# A minibinder for the NitFhit HIT domain

The starting design is an 81-residue helical minibinder that rests its third and fourth helices against the HIT domain of NitFhit, the nitrilase and fragile histidine triad fusion protein of Caenorhabditis elegans.

Target sequence: GGLKFARFNIPADHIFYSTPHSFVFVNLKPVTDGHVLVSPKRVVPRLTDLTDAETADLFIVAKKVQAMLEKHHNVTSTTICVQDGKDAGQTVPHVHIHILPRRAGDFGD

Starting binder sequence: SLLEEYRKRILKIAREKGFDEEKTEELFDLMEEFAEKFPGNSEFEQISFQEMLNLAEYAEDDEDLDYLIENVREFLESYRN

Backbone model:
Amino acid sequence: GGLKFARFNIPADHIFYSTPHSFVFVNLKPVTDGHVLVSPKRVVPRLTDLTDAETADLFIVAKKVQAMLEKHHNVTSTTICVQDGKDAGQTVPHVHIHILPRRAGDFGD
Amino acid sequence: SLLEEYRKRILKIAREKGFDEEKTEELFDLMEEFAEKFPGNSEFEQISFQEMLNLAEYAEDDEDLDYLIENVREFLESYRN
Repeated sequence: GGLKFARFNIPADHIFYSTPHSFVFVNLKPVTDGHVLVSPKRVVPRLTDLTDAETADLFIVAKKVQAMLEKHHNVTSTTICVQDGKDAGQTVPHVHIHILPRRAGDFGD
Repeated sequence: SLLEEYRKRILKIAREKGFDEEKTEELFDLMEEFAEKFPGNSEFEQISFQEMLNLAEYAEDDEDLDYLIENVREFLESYRN
């Protein structure tokens, strides 16, 4: 089995970390090397729809994943962002955190 | 160009999965409109654009494409105001 991200099925082999409330899956079109997504298992559109337990779990998972990815990709900086709501750039109504390991010049600066 | 490479990949996915080609072209047209409004000069623009491509690669049927198309269209319409 797999989990739902909005209406999309995320296959189990693309999920590399999960807790009772959250899961982490690969981004097939990463912005930077190691760009992954952290999402609650419950399909809800806004951060403010999360319970306190879901919110805490989500951000603890994000912290742990950041640490793993920084070690794996040998970087010391990470962008963590949530685009919450259409006007903030959310293109599908399911809460998710972007984890982007960063290094100098990765956006072509 | 990067957009042309993504167009090729989306069309290849559509043919391999048997998606409606007209819907695939509609999604591409919306992505072109996005790229014109948000030319990729910021982390925000790149994240949003790549997310659309990521979800297109996860699509399993025409209903997934319809869902994605509708959400992208609604997103673009909110920015036209």

Helix 3 runs from target R102 and F107, past H96 and H98, to a patch around I10 and H14. Helix 4 meets target R7, F8 and the stretch from K86 to P93. All structures and binding outcomes here are computed, not measured. Each step modifies the best design so far, called the reference, and substitutions always name binder residues.

## Step 1: E51L+N54D+Y79Q

Binder E51 hydrogen-bonds to target T91, H96 and H98, while binder N54 and Y79 bond to the target backbone at L28 and D87, respectively. The variant ranks better and becomes the reference. L51 lies against target H96, D54 bonds to target N27, and Q79 only grazes the surface. Removing a partly buried charge at position 51 may help, but no substitution is isolated.

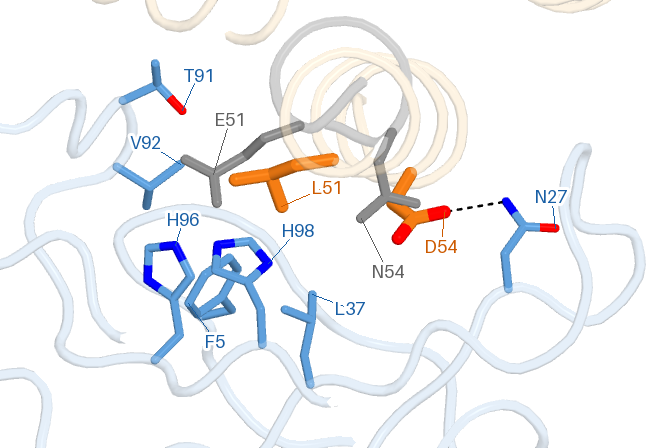
E51L and N54D near target N27, H96 and H98, with old side chains gray, new ones orange and target residues blue. Dashes in these pictures mark polar contacts in a single prediction; a bond that most other predictions lack is treated as absent in the text.

## Step 2: Q50I+Y58N

Binder Q50 bonds to the backbone of target V31, and binder Y58 nestles among target F8, I10, P11, H14 and F25. Predicted binding is far weaker, so the reference stays. The variant cannot be placed reliably on the target. Losing a polar anchor, a large aromatic surface or both could be responsible.

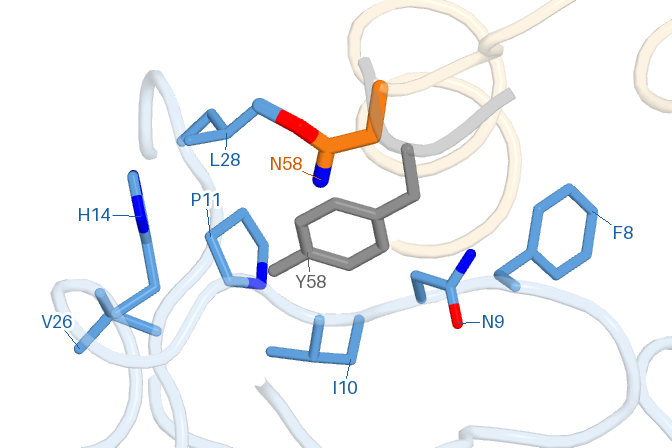
Y58N beside target F8, I10, P11 and H14.

## Step 3: Q50S+D54N

Binder Q50 also touches target P30 and H35, while binder D54 bonds to target N27. This pair scores about level with the reference and is not kept. S50 bonds to target N27 and the K29 backbone, and N54 to the backbone of target L28. The new hydrogen bonds may compensate for the old.

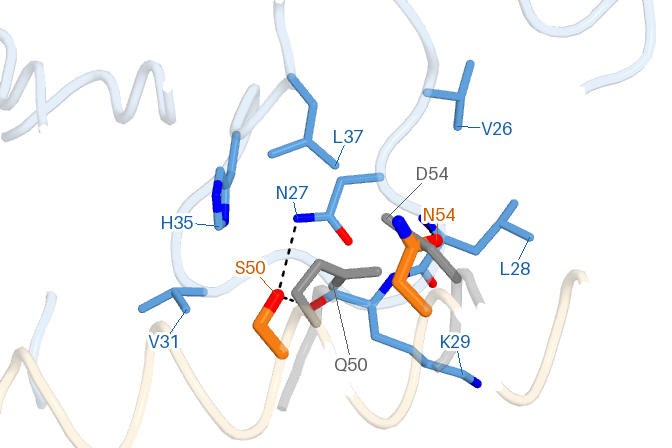
Q50S and D54N near target N27, L28, K29 and V31.

## Step 4: Y67E

Binder Y67 rests against target R7, F8 and P93. Glutamate ranks far worse and is discarded. No dependable binding pose emerges. The patch probably needs the broad ring surface, which a carboxylate cannot replace even with an arginine nearby.

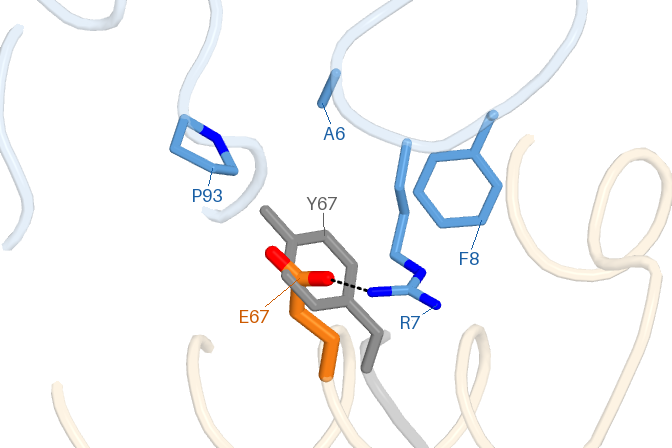
Y67E beside target A6, R7, F8 and P93.

## Step 5: L2I+D54N

Binder L2 grazes target V31, and binder D54 bonds to target N27. The variant scores below the reference and is dropped. I2 has no lasting contact, N54 keeps the bond, and binder Y58 loses touch with target F25. These shifts do not show which substitution is responsible.

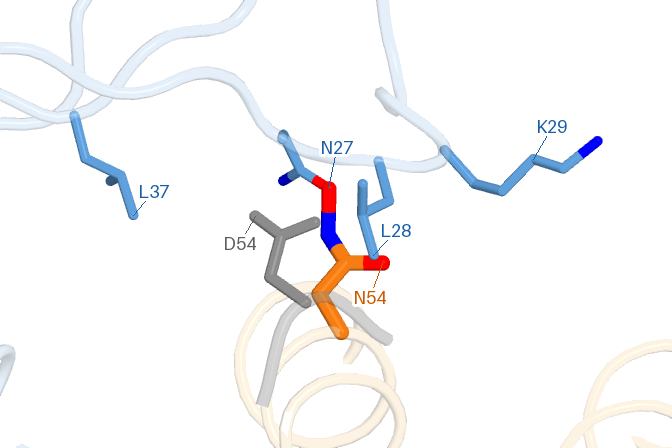
D54N near target N27, L28, K29 and L37.

## Step 6: L2V

Binder L2, in marginal contact with target V31, is shortened to valine. Predicted binding is stronger, and the substitution is carried forward. V2 makes no persistent contact, although binder Q50 now touches target T32. Any benefit seems indirect, and the contacts do not clearly explain it.

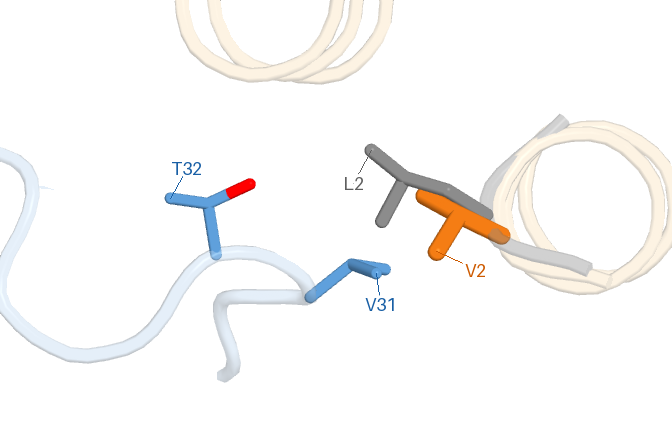
L2V near target V31 and T32.

## Step 7: R9E+Q46H

Binder R9 contacts target K29, and binder Q46 bonds to target T32 and touches F107. The pair ranks slightly better and is kept. E9 lies against target V31, while H46 retains both partners. Removing a positive charge near lysine could help, as could placing a ring against phenylalanine.

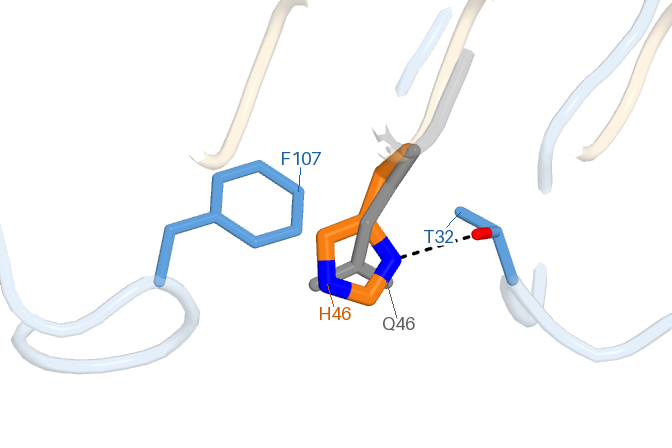
Q46H beside target T32 and F107.

## Step 8: F44A+D54A+N71K

Binder F44, D54 and N71 contact target Q83, N27 and T91, respectively. The variant scores far below the reference, which stands. A44 still meets target Q83 and K71 reaches target P93, but A54 loses the hydrogen bond. Binder Y6 and H46 also lose their bonds to target T32. Weakened polar anchoring is plausible, though the three effects cannot be separated.

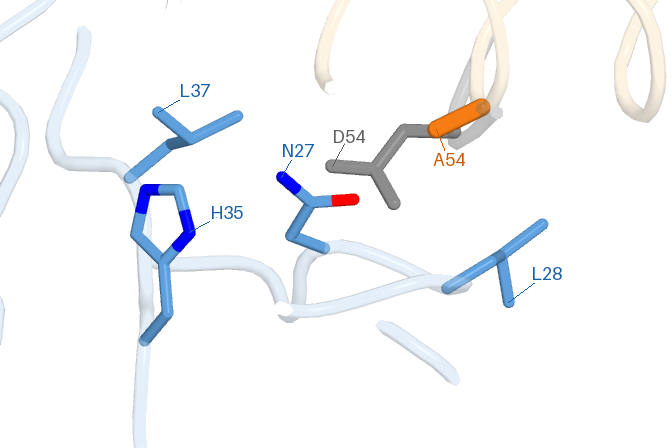
D54A near target N27, L28, H35 and L37.

## Step 9: F75M

Binder F75 sits against target G89 and T91. Methionine is expected to enhance affinity slightly and joins the reference. M75 still touches target G89, and binder Q79 gains contacts with target K86 and D87. A flexible side chain may let the helix end settle closer.

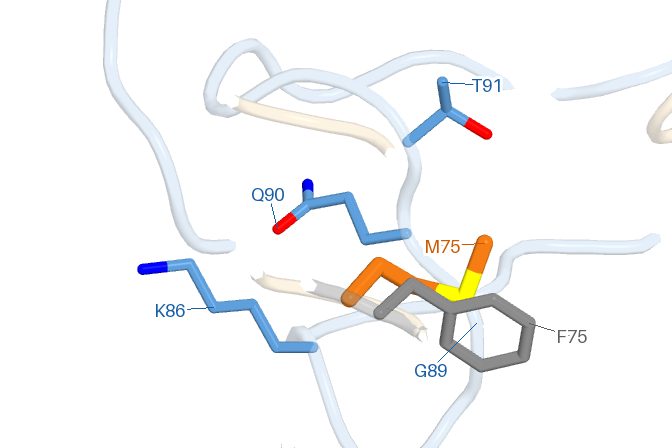
F75M near target K86, G89 and T91.

## Step 10: S48H+E63D+D66E

Binder S48 and E63 only brush target Q83 and R7, respectively, and binder D66 has no stable contact. The combination ranks better, and all three are kept. H48 hydrogen-bonds to target Q83 and the G89 backbone, while D63 and E66 gain nothing. Histidine's longer reach is the likeliest explanation, but it is not tested alone.

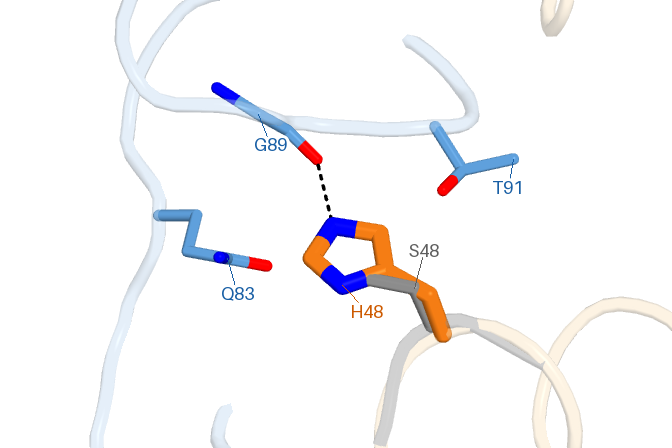
S48H beside target Q83, G89 and T91.

## Step 11: E57H+M75E

Binder E57 lightly touches target H14 and N27, and binder M75 rests on target G89. The pair is expected to reduce affinity and is not adopted. H57 meets target K29 and E75 bonds to target T91, but binder H48 loses its bond to target Q83. The cost of partly burying glutamate may outweigh the new contacts.

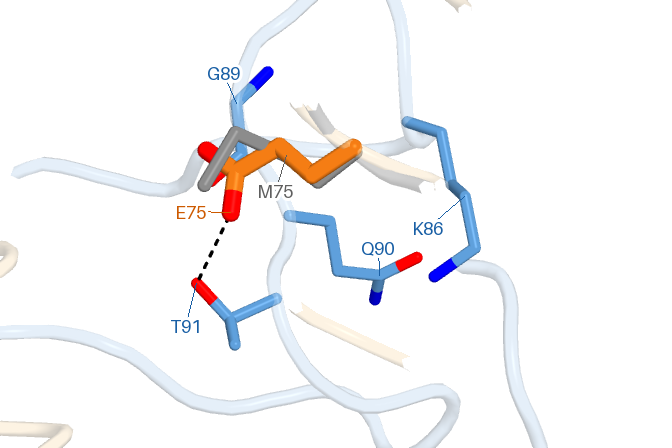
M75E near target K86, G89 and T91.

## Step 12: V2L+F34M+E45L

Binder V2, F34 and E45 all lack consistent target contacts. Predicted binding is essentially unchanged, so the reference stays. None of the replacements engages the target either.

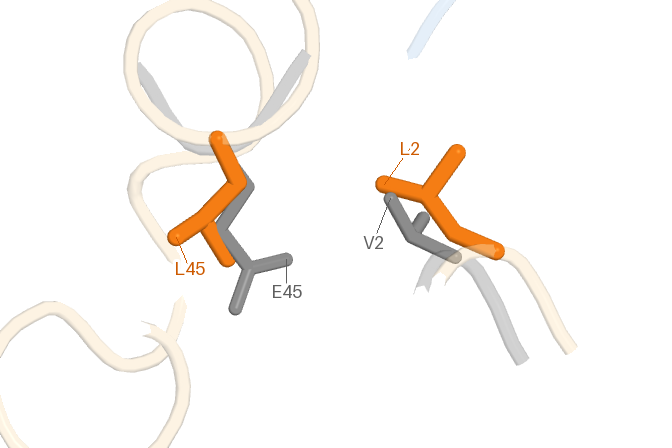
V2L and E45L, with no target residue close enough to draw.

## Step 13: V2L+F34M

Binder V2 and F34, neither in steady contact, change again, this time with E45 retained. The variant scores above the reference and replaces it. L2 and M34 merely graze target V31 and T91, but binder N41 and S42 now engage the target loop from D106 to D109. Comparison with step 12 suggests that E45L cancels the benefit, for reasons its contacts leave unclear.

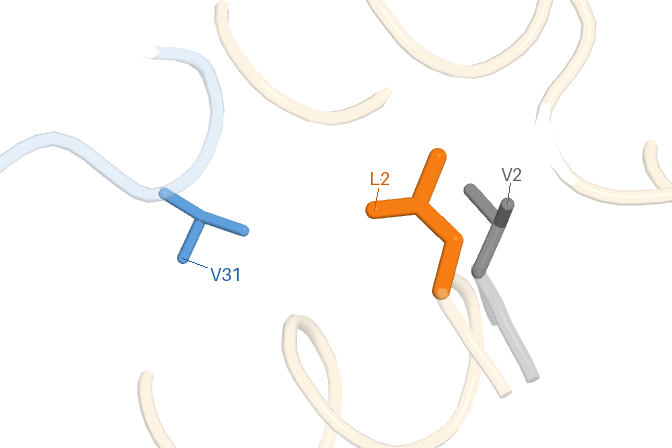
V2L near target V31.

## Step 14: H46Q

Binder H46 bonds to target T32 and lies against F107. Restoring glutamine ranks worse, so histidine stays. Q46 keeps both partners and adds target H35 and L100, yet binder N41 loses its bond to target D106. The ring may better support neighbouring contacts, consistent with a contribution in step 7.

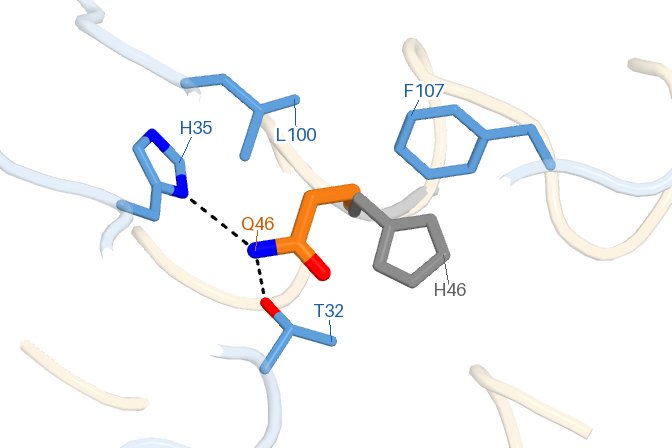
H46Q among target T32, H35, L100 and F107.

## Step 15: Q50L

Binder Q50 hydrogen-bonds to the target backbone at V31 and T32. With leucine, predicted binding is far weaker, and the reference holds. L50 touches target T32 and H35 but cannot form those bonds, and binder Y6 also loses its bonds to T32. This loop apparently needs a polar partner, which fits the serine and isoleucine variants too.

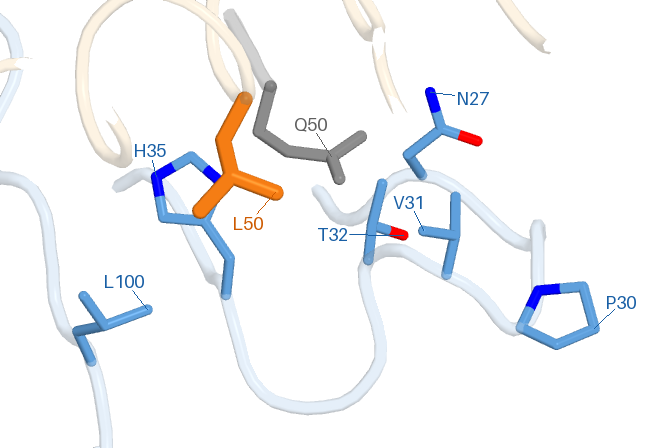
Q50L near target P30, V31, T32 and H35.

## Step 16: D63E

Binder D63 scarcely reaches target R7. Glutamate ranks about the same and is not kept. E63 forms a salt bridge with R7, but binder L51 loses contact with target F5 and H98, possibly offsetting it. E63D therefore probably contributes little in step 10.

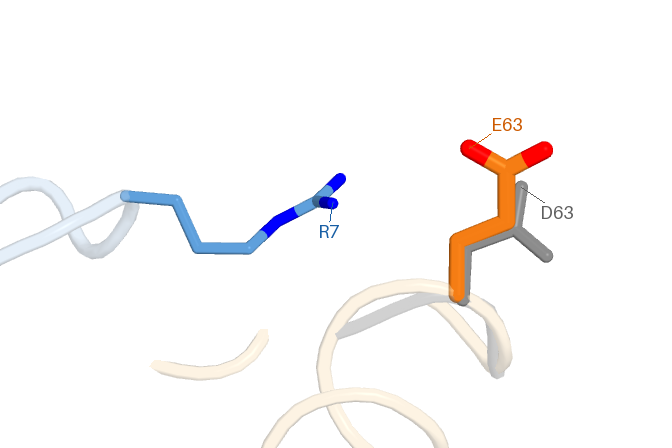
D63E beside target R7.

## The best design

The design from step 13 is the overall best. It ranks far better than the start, has a confidently predicted interface, and carries R9E+F34M+Q46H+S48H+E51L+N54D+E63D+D66E+F75M+Y79Q.

Final binder sequence: SLLEEYRKEILKIAREKGFDEEKTEELFDLMEEMAEKFPGNSEFEHIHFQLMLDLAEYAEDDDDLEYLIENVREMLESQRN

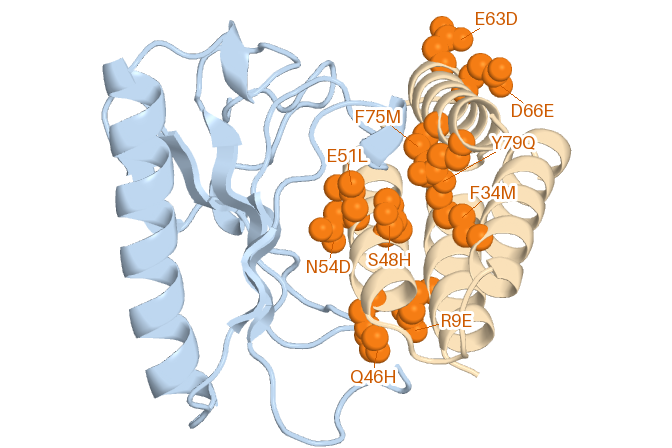
The final complex, with the target pale blue, the binder pale orange and side chains that differ from the start as orange spheres.

## What this target wants

Judged by single substitutions, the predictions favor an aromatic ring at binder position 67 against target R7, F8 and P93, and a hydrogen-bonding side chain at 50 for the target loop around V31. They also prefer histidine to glutamine at binder position 46 and, slightly, methionine to phenylalanine at 75.

Combined substitutions give less certain support to binder Y58 in the largely hydrophobic patch around target I10, nonpolar L51 against target F5 and H98, H48 reaching target Q83, and a polar residue at 54 facing target N27. Binder E43, D64 and E74 form modelled salt bridges with target R102, R7 and K86, but are never varied.

The predictions argue against a hydrophobic residue at binder position 50, glutamate at 67 and, more tentatively, a small residue at 58, alanine at 54 or glutamate at 75. They favor keeping neighbouring anchors intact over adding contacts at a single position.